Mutating a nanobody against sulfur carrier protein ThiS

Target, ThiS: MNISVNGEPRQVAPGTPLDDVVRTLTAAPSGVAAALNETVVPRTRWSSTSLAEGDRVEILTAVQGG

Starting nanobody (VHH), numbered sequentially along the chain: QVQLQESGGGLEQPGGSLRLSCATSGVGVVPVSNGWYRQAPGKQRELVATFGLAGRKDYADFVEGRFTISRDNAKNTVYLQMNGLRPEDTAVYYCHAEMYDLDTEELSDYWGQGTQVTVSS

Here is the predicted structure of the unmutated complex.
């Protein structure tokens, strides 16, 4: 099925959880947020959030303060 | 903890240009959206432009293609490029951010103190 991740097309298996997609993009998930269709998904729900055809995923990094 | 700092305002002639900047500092927060608002004397604060998730940009109708919002993620800075300035653009311009806290999982709004833009008549 086709989704987008940070605006780029990606194919994943049907029923792929959001957690799997986050892990392919970062080794440090504690420093990111994930949004699905413009709504932030709390980290505790990533593994129980299944992706669907046409979903838009954004992986957002924290402000790097000084 | 989270701070927004505007800069780049000033006095300009009609038809001129200015670039406003909004630098963000903070720890453990993620910008979900950024925006620019303005308030002219005797008027209510009004939205100018937003920069949302996936880089979606939206503009108020009065912008008429003259302003462009952008974000430099490496610098944690949002810009408003203002071209074709008119006297009616005279206002204090405020930056806004909606931030998601990675620890508390709460969204909160933050505002800068504003920067004055004056366009001579």
């Amino acid at each position: 099925m086709n989704i987008s991740v940070n605006g780029e097309p990606r194919q994943v298996a049907p029923g792929t959880p959001l957690d799997d997609v986050v892990r392919t993009l970062t080794a440090a998930p504690s420093g990111v947020a994930a949004a699905l269709n413009e709504t932030v998904v709390p980290r505790t729900r990533w593994s129980s959030t299944s992706l669907a055809e046409g979903d838009r995923v954004e992986i957002l990094t924290a402000v790097q303060g000084g | 903890q989270v701070q927004l700092q505007e800069s780049g305002g000033g006095l300009e002639q009609p038809g001129g240009s200015l670039r406003l900047s909004c630098a963000t500092s903070g720890v453990g927060v993620v910008p979900v959206s950024n925006g620019w608002y303005r308030q002219a004397p005797g008027k209510q604060r009004e939205l100018v432009a937003t920069f949302g998730l996936a880089g979606r940009k939206d503009y108020a109708d009065f912008v008429e293609g003259r302003f462009t919002i952008s974000r430099d993620n490496a610098k944690n800075t949002v810009y408003l490029q203002m071209n074709g300035l008119r006297p009616e653009d005279t206002a204090v311009y405020y930056c806004h951010a909606e931030m998601y806290d990675l620890d508390t999982e709460e969204l909160s709004d933050y505002w800068g103190q504003g920067t004055q833009v004056t366009v001579s008549s």

All structures and outcomes here were computed rather than measured, so every statement about binding is a prediction.

1. The first step, V29S/V30T in CDR1, was disfavored by the calculation. Binder V29 had rested against target V63 and shared a backbone hydrogen bond with it, while binder V30 had touched target A33, L60 and A62. The variant could not be placed reliably. Hydroxyl groups probably suited these nonpolar neighbors poorly, and the starting sequence remained the working design.

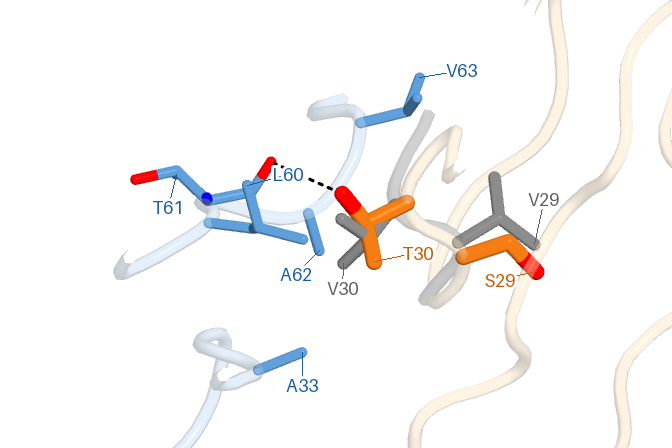
V29S/V30T near target A33, L60, A62 and V63, with old side chains gray, new ones orange and target residues blue. Dashes in these pictures mark polar contacts in a single prediction; the text follows the consensus of the predictions, so the two can differ.

2. G26F/Y100S was strongly disfavored. In CDR1, G26 had made a backbone hydrogen bond with target G65; in CDR3, Y100 had covered target A33 and V40. No dependable binding arrangement emerged. Serine may have been too small to cover that hydrophobic surface, or replacing glycine may have restricted a backbone shape the loop needed.

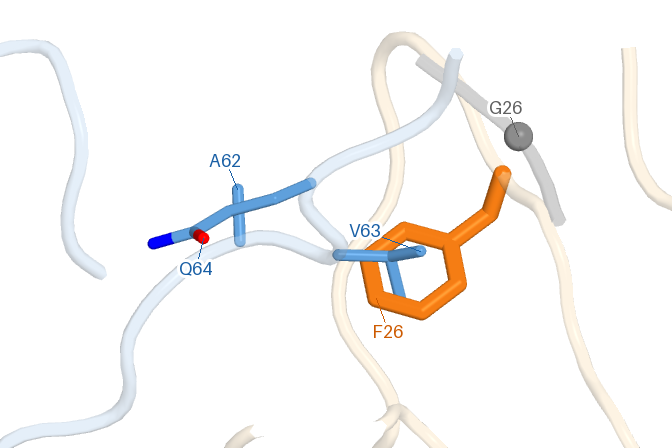
G26F laid onto the earlier design's pose, near target A62, V63 and Q64.

3. The calculation favored G55S/Y100W, which became the working design. W100 lay against target V40 and P42, where tyrosine had met A33 and V40. Position 55 in CDR2 had no lasting contact before or after. Binder V32 also reached target V40, and binder A54 gained contact with target E38 and a backbone hydrogen bond to target E58. The broad indole ring plausibly suited the valine and proline surface, although its effect was not separated from that of S55.

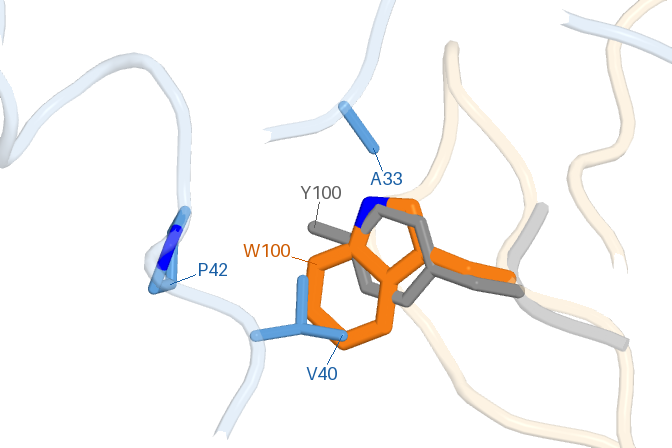
Y100W with target A33, V40 and P42.

4. V29D/V32Y/L53W/L102M was heavily disfavored. Binder V29 and V32 had contacted target V63 and V40, respectively. CDR2 residue L53 had met target E38 and L60, and CDR3 residue L102 had met target G31, V32 and A33. The variant's position on ThiS was uncertain. A charge beside a valine, or crowding by the new rings, could have been responsible.

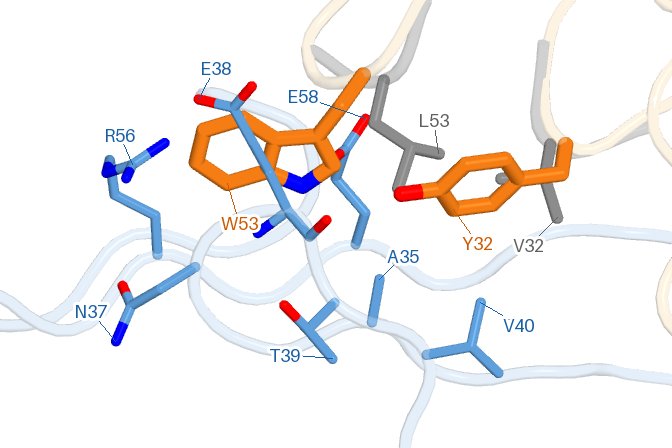
L53W and V32Y laid onto the earlier design's pose, near target A35, E38, V40 and E58.

5. The calculation also went strongly against V30A/R56A/W100F/L102R, and gave no trustworthy complex. Alanine removed the salt bridge from binder R56 to target E38, though it also removed a positive charge close to the target's own R56. Binder positions 30 and 100 lost hydrophobic bulk, and 102 acquired a charge where leucine had met small, uncharged target residues. Any of these might have contributed.

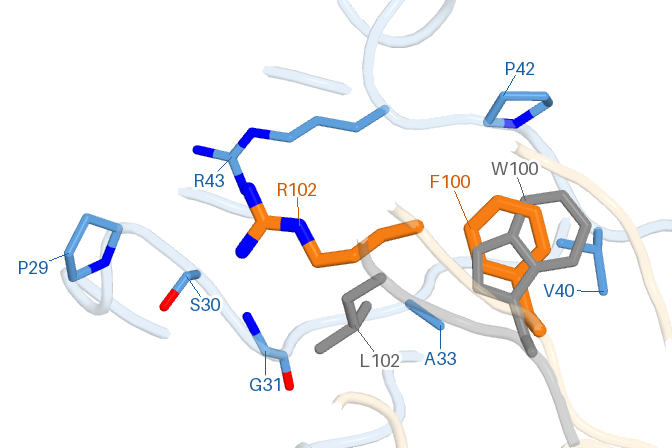
L102R and W100F near target G31, A33, V40, P42 and R43.

6. V30A/V32P/R56S/L102I was disfavored by a wide margin. Again binder V30 was shortened and the arginine that paired with target E38 was lost. Proline constrained the CDR1 backbone where binder V32 had touched target V40, and isoleucine moved the side-chain branch at 102. Without a credible model of the complex, these effects could not be told apart.

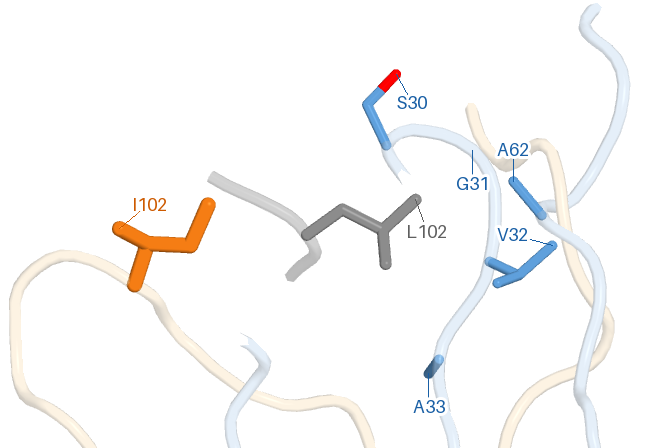
L102I laid onto the earlier design's pose, near target G31, V32 and A33.

7. V29P/R56G was strongly disfavored as well, with no well-defined placement. Binder V29 had been hydrogen-bonded to target V63 through the backbone. Proline has no amide hydrogen and restricts backbone angles, so it may have disturbed that pairing. Glycine at binder 56 meanwhile left nothing to form the salt bridge with target E38.

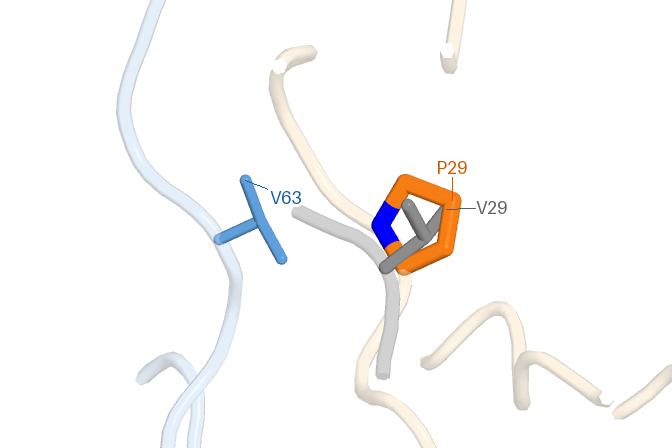
V29P beside target V63.

8. For V32R/R56G/L102F/E105W, the calculation was sharply unfavorable. CDR3 residue E105 had leaned on target P42 and hydrogen-bonded to the backbone of target R43; tryptophan replaced its carboxylate with a bulky ring. The other mutations added charge near target V40, removed the partner of target E38 and enlarged binder 102. The variant had no convincing fit, leaving the cause unresolved.

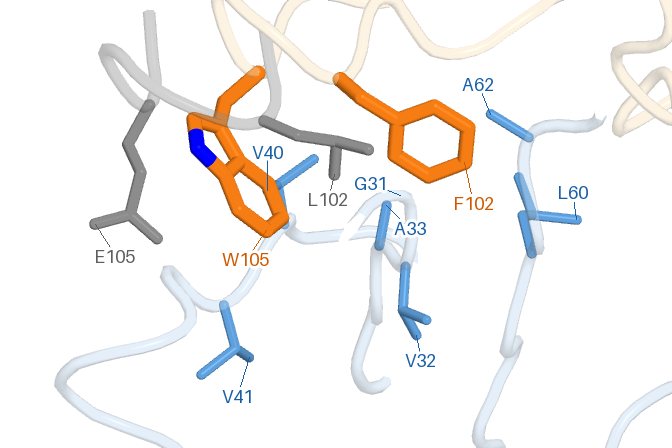
L102F and E105W near target G31, V32, A33 and V40.

9. G52K/L107F was favored and carried forward as the working design. In CDR3, L107 had made no consistent contact, whereas F107 reached target V40, which binder V32 no longer touched. Position 52 in CDR2 stayed out of regular contact. The longer, flat phenyl group may have helped W100 cover V40, though an indirect effect of K52 could not be excluded.

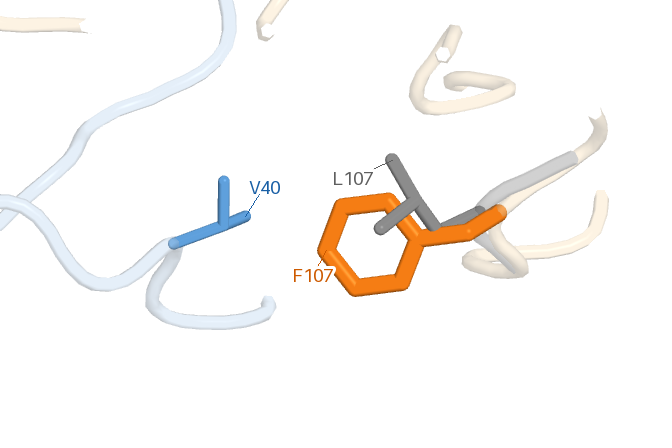
L107F beside target V40.

10. The calculation disfavored V29A/F107I. Binder A29 kept the backbone hydrogen bond with target V63 but lost the packing, and I107 fell away from target V40. Nearby contacts shifted: binder V30, V32 and A54 picked up target T61, L60 and E58, respectively, while binder T24 left V63, L53 left L60 and A54 stopped packing against E38. The additions apparently did not make up for the smaller side chains.

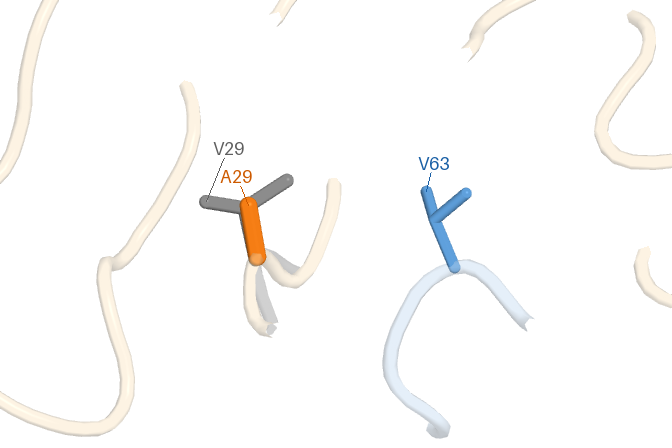
V29A beside target V63.

11. V30S/F107L was markedly disfavored. Binder S30 hydrogen-bonded to the backbone of target L60 and T61 and still touched L60, but gave up target A33 and A62. L107 lost target V40, which binder V32 regained, and binder R56 stopped packing against target E38. The new hydrogen bonds seemed a poor exchange for hydrophobic coverage, perhaps because polar groups must shed water to form them.

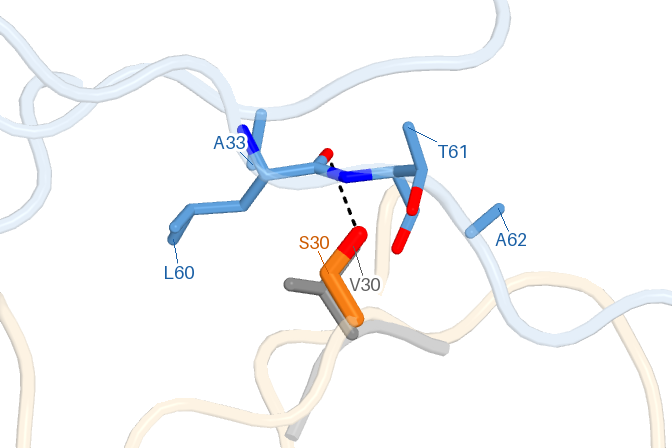
V30S with target A33, L60, T61 and A62.

12. The CDR1 pair G28I/P31A was strongly disfavored. Binder I28 only grazed target A62 and V63, as glycine had, and binder 31 traded a faint contact with V63 for one with target L60. Binder L53 gained target A35, while A54 lost its packing against target E38. These small changes did not explain so large a drop; altered loop shape was one possibility.

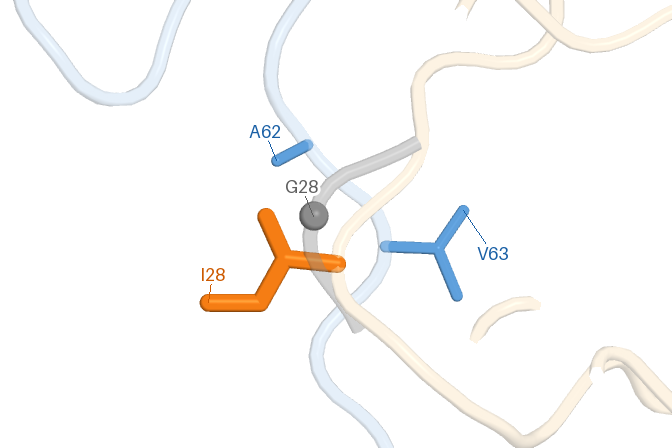
G28I near target A62 and V63.

13. K52G/A54G/F107Y/S108L was disfavored by the calculation. Binder Y107 kept the ring against target V40 and added a hydrogen bond to its backbone. Binder G54, however, lost target E38 and the hydrogen bond to target E58, which it now scarcely reached. Binder R56 also lost its packing on E38, while V30 gained target T61. Positions 52 and 108 had no persistent contacts. A looser CDR2 may have outweighed anything tyrosine offered.

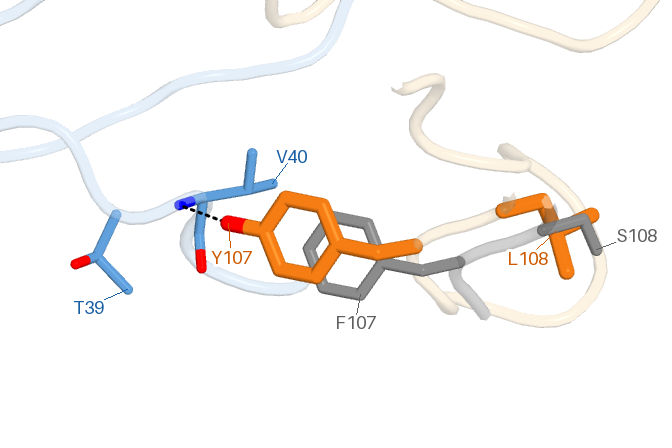
F107Y and S108L near target T39 and V40.

14. The calculation weighed heavily against V29D/L53Y, which could not be positioned with any certainty. Aspartate put a charge where binder V29 had met the nonpolar target V63. Tyrosine put a long, rigid ring where binder L53 had fitted against target E38 and L60. Either mismatch could have accounted for the result.

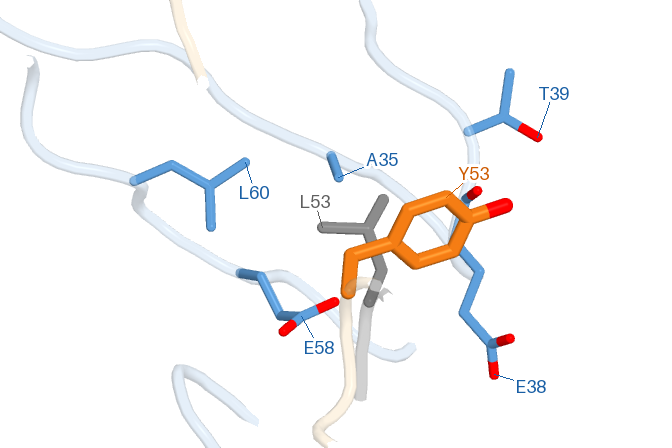
L53Y laid onto the earlier design's pose, near target A35, E38, E58 and L60.

15. P31I/A54G/D58F/M99L was favored and became the working design. Binder I31 settled against target V63, which proline had only brushed. Binder G54 lost target E38 but, unlike in step 13, kept the backbone hydrogen bond to target E58. Binder 58 and 99 had no regular contact before or after. Binder T24 left V63, V30 left target A62, and binder R56 lost its salt bridge. Better hydrophobic coverage by I31 was a plausible source of the gain, though it was not tested alone.

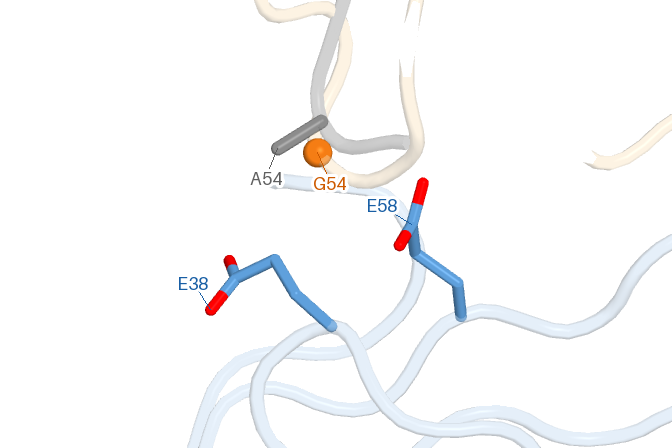
A54G with target E38 and E58.

16. L53W/L102D was strongly disfavored. Binder W53 spread across target A33, A35, V40, E58 and L60, losing E38. Binder D102 left A33, touched target S30 and V32, hydrogen-bonded to the backbone of target G31 and V32, and formed a salt bridge with target R43. Binder V30 also gained neighbors, but the hydrogen bonds from binder G54 and E105 disappeared. Those losses, or the cost of partly burying a carboxylate, may have outweighed the broader contact.

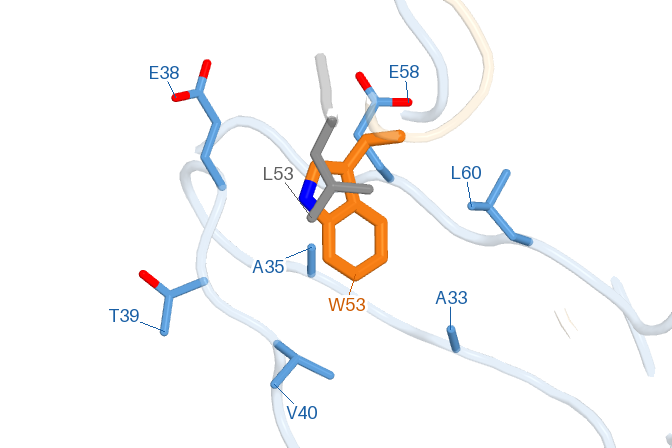
L53W with target A33, A35, V40, E58 and L60.

17. The calculation disfavored V30Y/G54V/L102F/E105D by a large margin, and the binding arrangement became unclear. Rings at binder 30 and 102 may have crowded the surface around target A33. Valine added bulk where binder G54 had bonded to target E58, and the shorter D105 might not have reached the backbone of target R43.

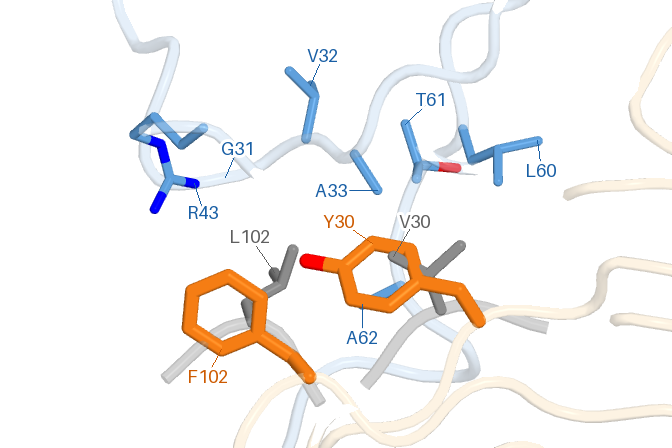
V30Y and L102F near target G31, V32, A33 and L60.

18. G54A/R56T/W100Y/F107E was heavily disfavored. Binder A54 kept its hydrogen bond and packed against target N6 and E58, but binder T56 lost target E38. Y100 exchanged target P42 for A33, and E107 hardly reached target V40. Binder L53 slid from target L60 to E58, V30 regained target A62, L102 left target V32, and E105 lost its hydrogen bond. Weaker aromatic coverage of V40 and P42 was a likely contributor.

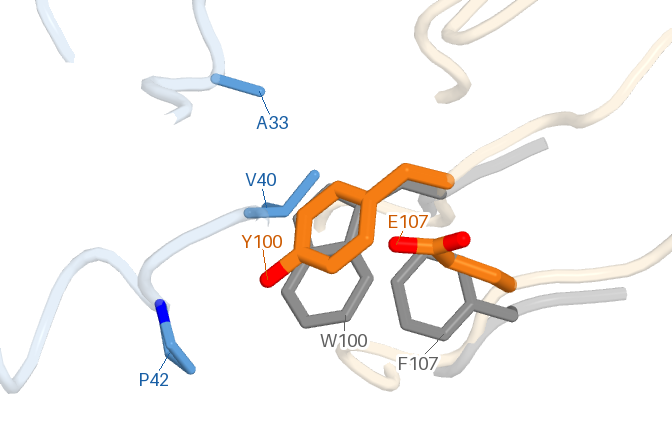
W100Y and F107E with target A33, V40 and P42.

The best design was that of step 15, carrying P31I/G52K/A54G/G55S/D58F/M99L/Y100W/L107F. The calculation favored it strongly over the start, and its modelled interface was confident.

Final sequence: QVQLQESGGGLEQPGGSLRLSCATSGVGVVIVSNGWYRQAPGKQRELVATFKLGSRKFYADFVEGRFTISRDNAKNTVYLQMNGLRPEDTAVYYCHAELWDLDTEEFSDYWGQGTQVTVSS

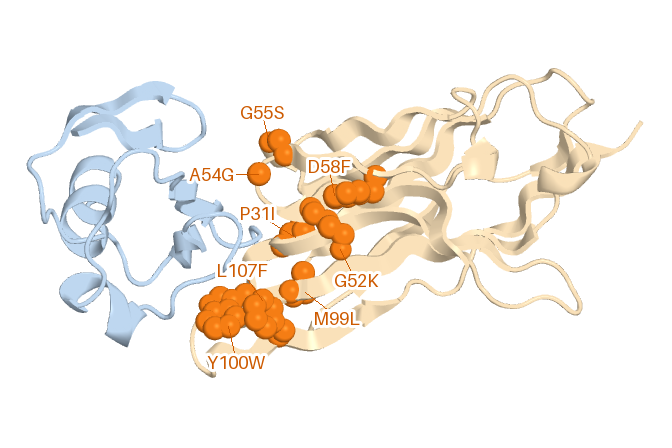
The final complex, with ThiS pale blue, the nanobody pale orange and side chains that differ from the start as orange spheres.

The predictions favor a largely hydrophobic interface with a few well-placed hydrogen bonds, although mutations always came in groups, so individual preferences are inferred. In CDR3, they favor aromatic W100 and F107 over target V40, with W100 also covering P42. They favor leucine at 102 against target G31, V32 and A33, and glutamate at 105, long enough to reach the backbone of target R43.

In CDR1, they favor aliphatic side chains: V29 with its backbone bonded to target V63, V30 against target A33 and L60, and I31 joining framework N76 on V63. In CDR2, they favor L53 against target E38 and L60, a small residue at 54 that keeps the backbone hydrogen bond to target E58, and arginine at 56 alongside E38, even without a salt bridge.

The predictions argue against polar or charged replacements at binder 29, 30 and 102, large rings at 30, 53 and 102, and loss of aromatic bulk at 100 or 107. Extra contacts or hydrogen bonds were not enough to improve predicted binding when existing ones were lost with them.